# A minibinder at the aromatic surface of a Bacillus SH3 domain-containing protein

A tryptophan on a strand of the target, an SH3 domain-containing protein from Bacillus, stood out in the site: it offered the starting minibinder both a broad surface for packing and a partner for hydrogen bonding. All structures and outcomes here were computed, with each verdict drawn from a prediction of the interface rather than an experiment.

Target sequence: MKYIVIKSHVSNYPNPIRLEEGDVVKMIESYAGPENWENWMFCHEEKYNRKGWVPEQIIRKDMNGTGIIIKQYTAKELNVNIGERLIGLEELNEWVWCEGRDGEKGWVPKENLQKY

Starting binder, 94 residues: SLLIRQLESLQENLRKSQRLLRAVENEMRRHAAGEPSGSDDEDDDGLFLAPDTLPAEGLGDDELAEARNYLIGRIAELERQIADVIRAIIRALQ

A model of the two together, with the target as the first chain:
């Protein structure tokens, strides 16, 4: 999907969480959004001591507050300015996984983008 | 105009980064005083915890310090970009 940036975005996370299938995380706090369709879990991955929001769709939860990751994921975001053209590769929970002109990939809020 | 939209976007991002920095600094103050997370910020209890926010209450001392340094740098960069856009706007009026 082709997008143009209509509102700039900057990342506020210095060390975005990165996860592989089979990784174990501690689940800290959930967020469901205004109508309970933006389902995120704030997680702690202990091997590299990373924390970040993880889509609940990729967590197999157990009963002791931990979960198993079932799909590769990173919370990395792109810094983008108005007028930049991006390729949308995947959409999840109102965020789009994008590729910029330099080939760098990361999440951008869908509301900051317009299809063209 | 494009410059005005850019300025408004940058200012919004600056306000978000500044809000996050205050939350991080408040949590660091609570940790230093031995206070429970979030106990003093009744107004902050209603803050959204969406993916573009950092829940400071879940961070340890080293993570808070890293987040603070990162946000200070982000704010400085946003301030520089805003100043550049303002100068461009002033130049366009001449």
């Amino acid at each position: 999907m082709k997008y143009i940036v209509i509102k700039s975005h900057v990342s506020n996370y210095p060390n975005p969480i990165r996860l592989e299938e089979g990784d174990v995380v501690k689940m800290i706090e959930s967020y469901a959004g205004p109508e309970n369709w933006e389902n995120w879990m704030f997680c702690h991955e202990e091997k590299y001591n990373r924390k970040g929001w993880v889509p609940e769709q990729i967590i197999r939860k157990d009963m002791n507050g931990t979960g198993i990751i079932i799909k590769q994921y990173t919370a990395k975001e792109l810094n983008v300015n108005i007028g930049e053209r991006l390729i949308g590769l995947e959409e999840l929970n109102e965020w789009v996984w994008c590729e910029g002109r330099d080939g760098e990939k990361g999440w951008v809020p869908k509301e900051n983008l317009q299809k063209y | 105009s494009l410059l005005i939209r850019q300025l408004e976007s940058l200012q919004e991002n600056l306000r978000k980064s500044q809000r996050l920095l205050r939350a991080v600094e408040n949590e660091m103050r609570r940790h230093a005083a031995g206070e429970p997370s979030g106990s003093d910020d009744e107004d902050d209890d209603g803050l959204f915890l969406a993916p573009d926010t950092l829940p400071a209450e879940g961070l340890g001392d080293d993570e808070l310090a890293e987040a603070r340094n990162y946000l200070i740098g982000r704010i400085a960069e946003l301030e520089r970009q805003i100043a550049d856009v303002i100068r461009a706007i002033i130049r366009a009026l001449q």

That tryptophan, W53, met a long binder loop, as did target Y31, W40, F42 and W95. The binder's first and second helices lay along the target loop from K7 to P14. Each design was made from, and compared with, the best sequence up to that point, called the parent sequence.

## 1. Y70→K

Replacing Y70 with lysine in the binder's second helix gave a far poorer predicted binder. The tyrosine had rested against target N12, Y13 and P14 and hydrogen-bonded to the backbone of S11. The variant could not be placed reliably, perhaps because a flexible, charged chain was a poor substitute for a flat ring.

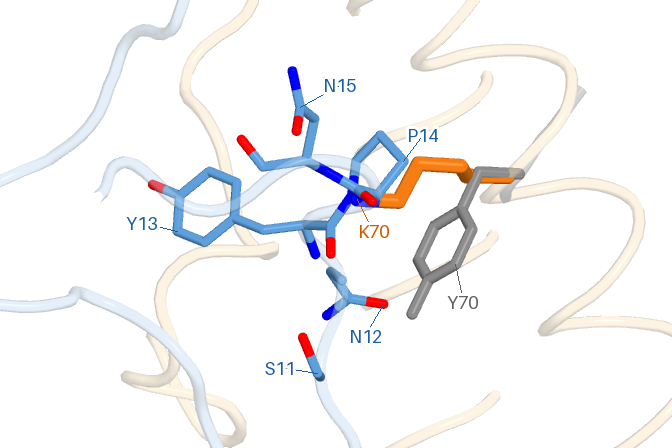
Y70→K overlaid on the parent pose near target N12, Y13 and P14, with the old side chain gray, the new one orange and target residues blue. Only one of the repeated predictions is pictured each time, with dashes for its possible hydrogen bonds; some don't hold up in repeat predictions, and the text doesn't count them.

## 2. E63→V and R74→Y

With E63→V and R74→Y together in the second helix, computed binding fell sharply. Binder E63 had formed a salt bridge with target K51, while R74 had touched target V10 and hydrogen-bonded to the S11 backbone. Valine could not supply the charge, and tyrosine brought rigid bulk. No dependable pose emerged, and this design alone could not apportion the loss.

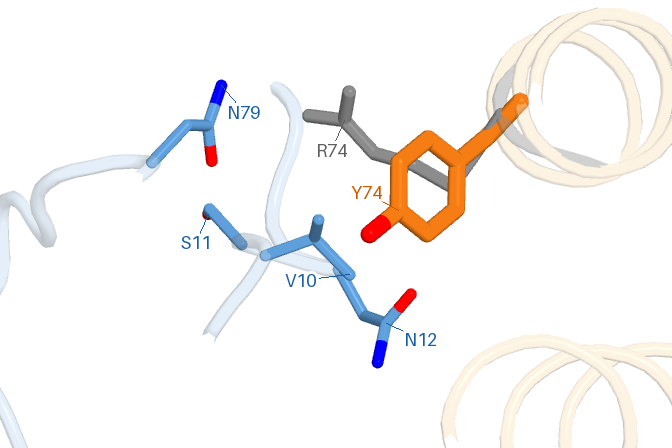
R74→Y superimposed on the parent pose beside target V10, S11, N12 and N79.

## 3. L20→Y

In the first helix, L20→Y left computed binding about the same. Leucine had packed against target N12, whereas tyrosine only grazed it; elsewhere, binder Q6 gained contact with target I82. The leucine contact therefore seemed dispensable, but the replacement was not carried forward.

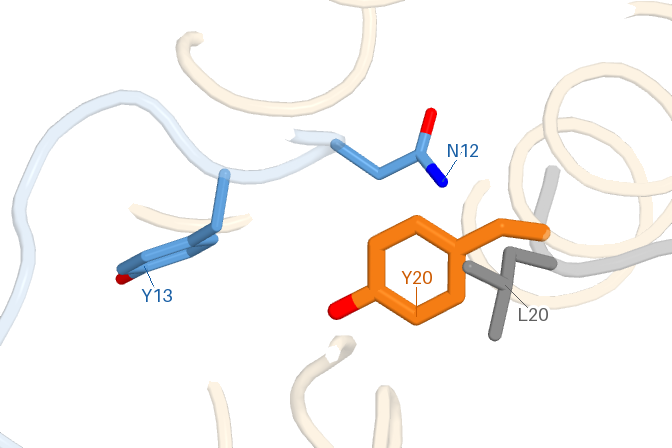
L20→Y beside target N12 and Y13.

## 4. Y70→I

The second-helix replacement Y70→I was predicted to destabilize the complex severely, and left its arrangement uncertain. Isoleucine was nonpolar but lacked the ring that had covered target N12, Y13 and P14, as well as a group to bond with S11. Alongside the lysine result, this suggested that shape and reach mattered here, and that hydrophobicity alone was insufficient.

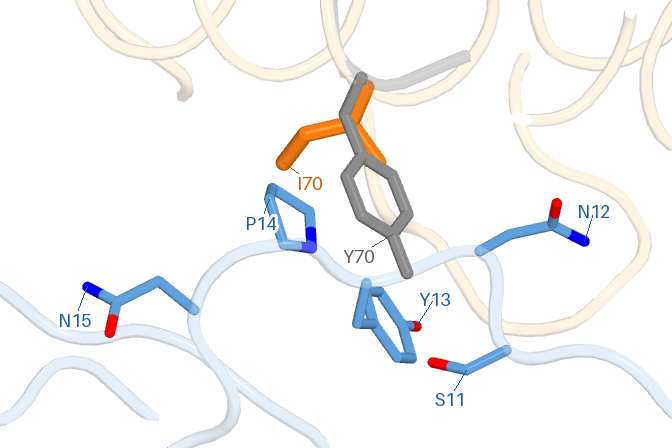
Y70→I laid onto the parent pose along target S11 to N15.

## 5. L78→Y

Computed binding went down steeply with L78→Y, farther along the second helix. Leucine had made an aliphatic contact with target V10. The larger, more rigid tyrosine may have crowded that spot, although the prediction gave no trustworthy geometry to confirm it.

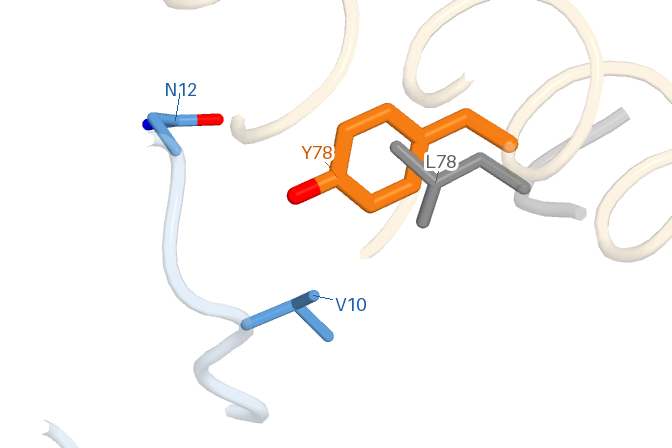
L78→Y near target V10 and N12.

## 6. S9→T

S9→T, in the first helix, produced a much poorer predicted binder. Serine had hydrogen-bonded to the backbone of target S8. Threonine retained a hydroxyl, yet the binder found no convincing placement. The added methyl group may have hindered that bond, or the branched side chain may have suited the helix less well.

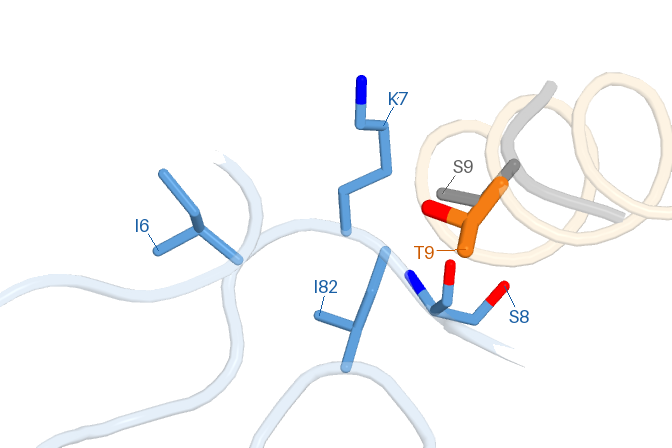
S9→T overlaid on the parent pose near target I6, K7, S8 and I82.

## 7. R74→Y

On its own, R74→Y was predicted to destabilize the complex greatly. Arginine had reached from the second helix to target V10 and the S11 backbone; the tyrosine variant had no reliable pose. A stiff ring perhaps could not fit where a flexible chain had lain. This replacement was enough to account for a loss like that in design 2, leaving the effect of E63→V unknown.

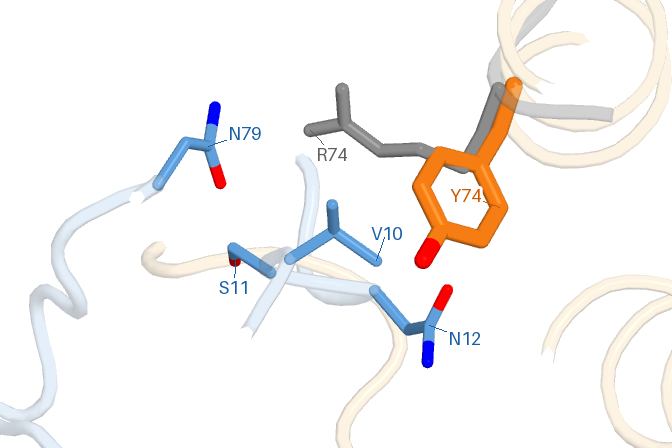
R74→Y set on the parent pose, with target V10, S11, N12 and N79.

## 8. L71→Y and L78→V

Pairing L71→Y with L78→V in the second helix made a far poorer predicted binder. The leucines had leaned on target N12 and V10, respectively, and the new contacts could not be established. Added bulk at position 71 or shortened reach at 78 could each have disturbed the fit of the helix.

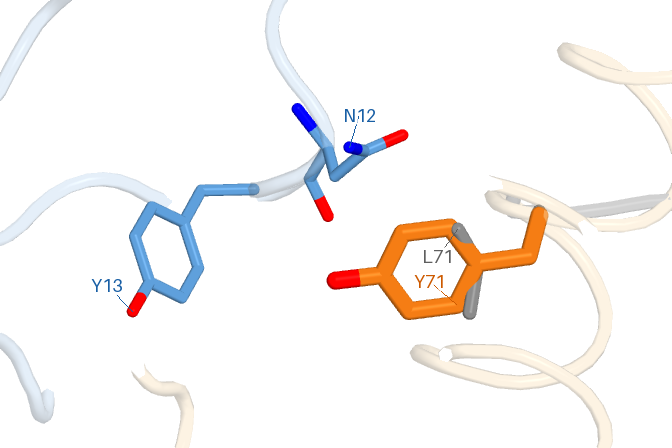
L71→Y superimposed on the parent pose beside target N12 and Y13.

## 9. G58→D and L78→V

Computed binding dropped heavily when G58→D in the binder loop accompanied L78→V. The G58 backbone had hydrogen-bonded to target K51, and L78 had met target V10. Aspartate might have restricted a turn that glycine allowed, but the pose was unresolved. Because L78→V was shared with design 8 and never tested alone, neither replacement could be singled out.

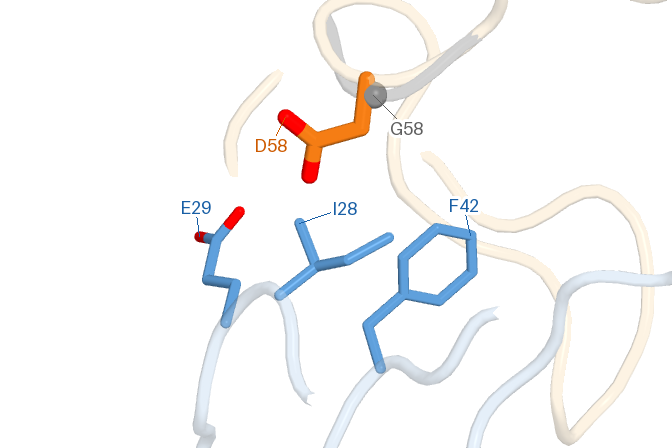
G58→D laid onto the parent pose near target I28, E29 and F42.

## 10. N13→H

A much poorer predicted binder resulted from N13→H in the first helix. Asparagine had hydrogen-bonded to both the backbone and side chain of target S8 while resting against V10. With histidine, the model settled on no clear arrangement, plausibly because the larger ring could not reproduce the bonding geometry of the amide.

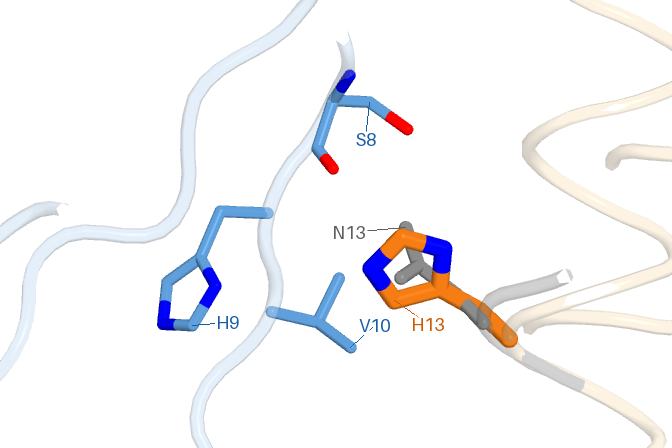
N13→H overlaid on the parent pose by target S8, H9 and V10.

## 11. A50→G

The loop replacement A50→G was predicted to stabilize the complex greatly, and this design became the parent sequence. Alanine had packed against target Y31. Glycine merely brushed target W53, E77 and W95, but binder F48 now lay against target Y31, W40 and W53.

Removing the methyl group probably gave the loop the room or backbone freedom to bring its phenylalanine into the aromatic cluster. The gain came despite the loss of binder P55's contact with target W53 and of binder Y70's hydrogen bond to the target S11 backbone.

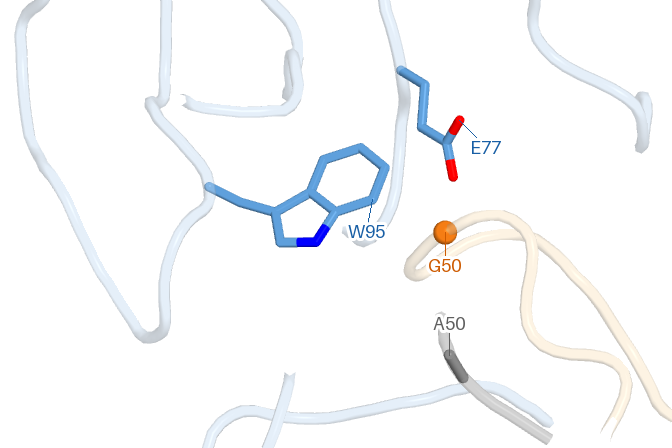
A50→G near target E77 and W95, with the old binder laid onto the new pose.

## 12. Q6→L and P55→D

Combining Q6→L in the first helix with P55→D in the loop sent computed binding far down. In the parent sequence, Q6 had touched target I82 and P55 had rested on target F42. The variant could not be positioned with confidence. Exchanging a rigid, nonpolar ring for a charge beside phenylalanine was a plausible cause, though a contribution from Q6→L could not be excluded.

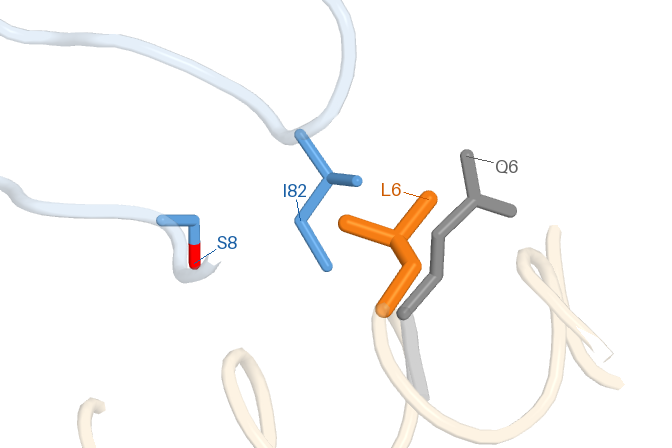
Q6→L set on the parent pose near target S8 and I82.

## 13. S9→D and N13→D

Together, the first-helix replacements S9→D and N13→D gave a far poorer predicted binder. Both original residues had hydrogen-bonded to the backbone and side chain of target S8. Binder D9 instead lay against target K7, while D13 kept the S8 side-chain bond and the V10 contact. Neither bonded to the backbone any longer. Since a charged aspartate cannot donate a hydrogen bond to a carbonyl, this target loop appeared to need donors.

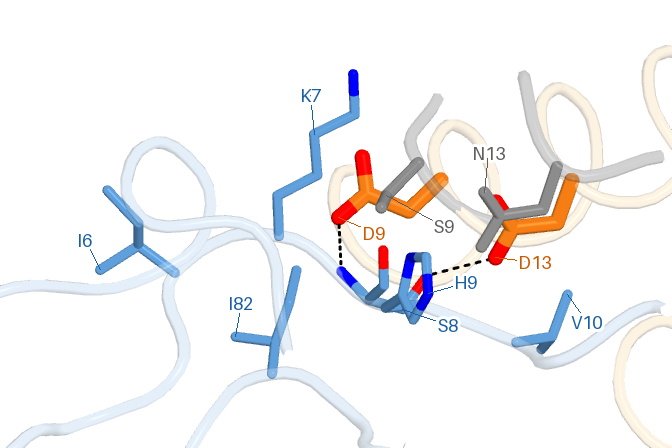
S9→D and N13→D along target I6 to V10, with I82.

## 14. E66→N and Y70→M

E66→N with Y70→M, both in the second helix, was predicted to destabilize the complex strongly. Glutamate had packed against target P14 and hydrogen-bonded to N15; the shorter asparagine made no lasting contact. Methionine still reached target Y13 and P14 but lost N12. Binder A67 also left target Y13, although binder P55 regained target W53. Thinner coverage of the target loop probably explained the loss, with the share of each replacement unknown.

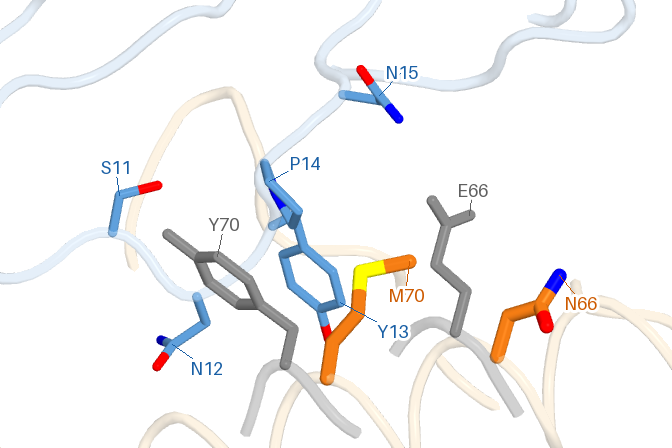
E66→N and Y70→M beside target S11 to N15.

## 15. L54→P and Y70→F

Computed binding went up with L54→P in the loop and Y70→F in the second helix, and both entered the parent sequence. Proline kept leucine's contacts with target Y13, F42 and K51, and phenylalanine kept tyrosine's with target N12, Y13 and P14.

Elsewhere, binder F48, L49 and D52 gained contacts with target W95, N12 and P16, respectively. Binder L20 and D52 parted from target N12 and Y13, and binder R74 lost a hydrogen bond to target N79. Proline may have steadied a favorable loop shape while phenylalanine preserved the aromatic face, but neither could be credited separately.

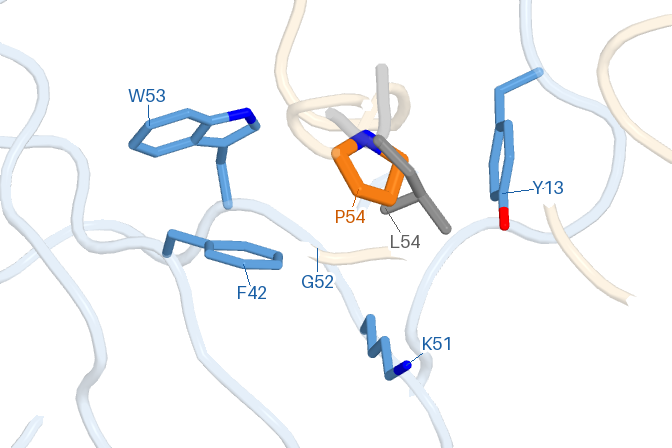
L54→P among target Y13, F42, K51, G52 and W53.

## 16. E57→L

The loop replacement E57→L yielded a poorer predicted binder. Glutamate had sat near the like-charged target E29, so removing it might have been expected to help. Leucine, however, found no steady partner. Binder F48 and P54 lost contact with target W95 and K51, and binder D52 lost its hydrogen bond to target S11. New contacts from binder D52 to target Y13 and from binder R74 to target S11 did not compensate. The cost seemed to arise indirectly, through a shift in the loop.

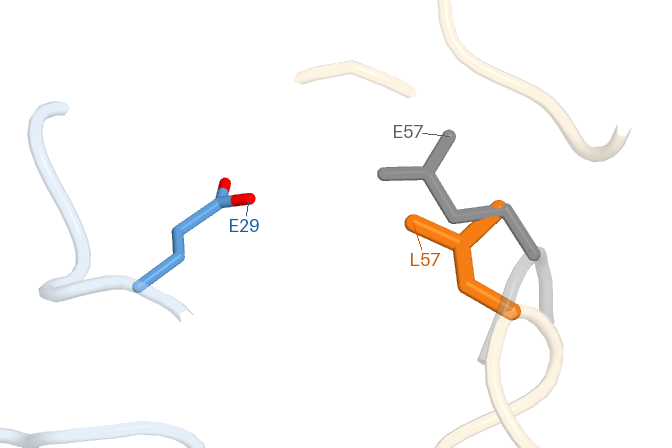
E57→L beside target E29.

## 17. R74→E

Reversing a second-helix charge with R74→E left computed binding essentially unchanged, and the parent sequence was retained. Arginine had packed against target V10 and bonded to the S11 backbone, while glutamate only skimmed both. Those contacts and the positive charge thus appeared dispensable in this parent. The earlier loss with tyrosine more likely reflected its bulk, although it was tested in a different background.

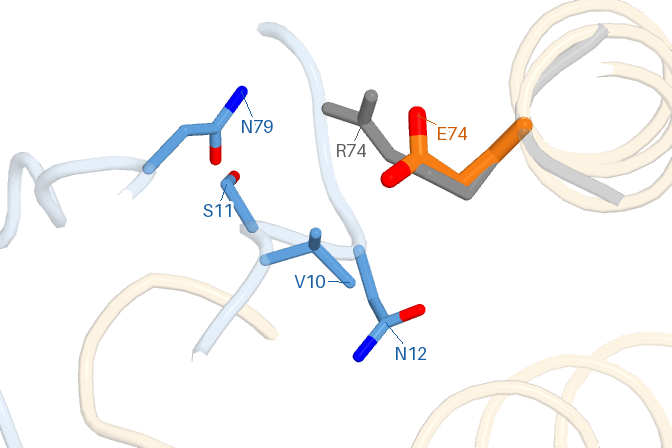
R74→E near target V10, S11, N12 and N79.

## What the predictions favored

Design 15 was the best overall. It carried A50→G, L54→P and Y70→F, and was a far better predicted binder than the starting sequence.

Final binder: SLLIRQLESLQENLRKSQRLLRAVENEMRRHAAGEPSGSDDEDDDGLFLGPDTPPAEGLGDDELAEARNFLIGRIAELERQIADVIRAIIRALQ

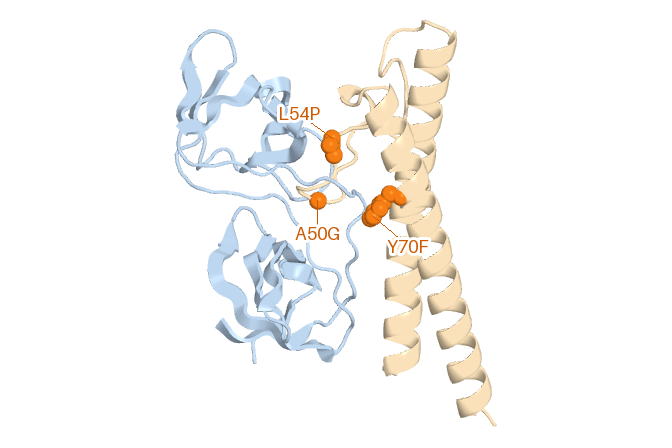
The final complex, with the target pale blue, the binder pale orange and the side chains that differ from the start as orange spheres.

At the target's aromatic cluster, the predictions favored a binder loop that presented rings. Binder F48 met target Y31, W37, W40, W53 and W95, while binder P51 lay against target W40, W95 and W107, and binder P54 and P55 covered target F42. Glycine at binder position 50 gave the clearest benefit, apparently by letting F48 engage.

Along the target loop from S8 to P14, they favored compact hydrogen-bond donors on the binder, serine at 9 and asparagine at 13, and an aromatic ring at 70, where the hydroxyl seemed unnecessary. Salt bridges from binder E12 and E63 to target K7 and K51 persisted, though neither was tested in isolation. Binder positions 20 and 74 tolerated tyrosine and glutamate, respectively.

The predictions disfavored lysine or isoleucine at binder position 70, threonine at 9, histidine at 13, paired aspartates at 9 and 13, tyrosine at 74 or 78, and leucine at 57. Overall, they rewarded closely fitted side chains on the helices and a loop able to lay its rings against those of the target.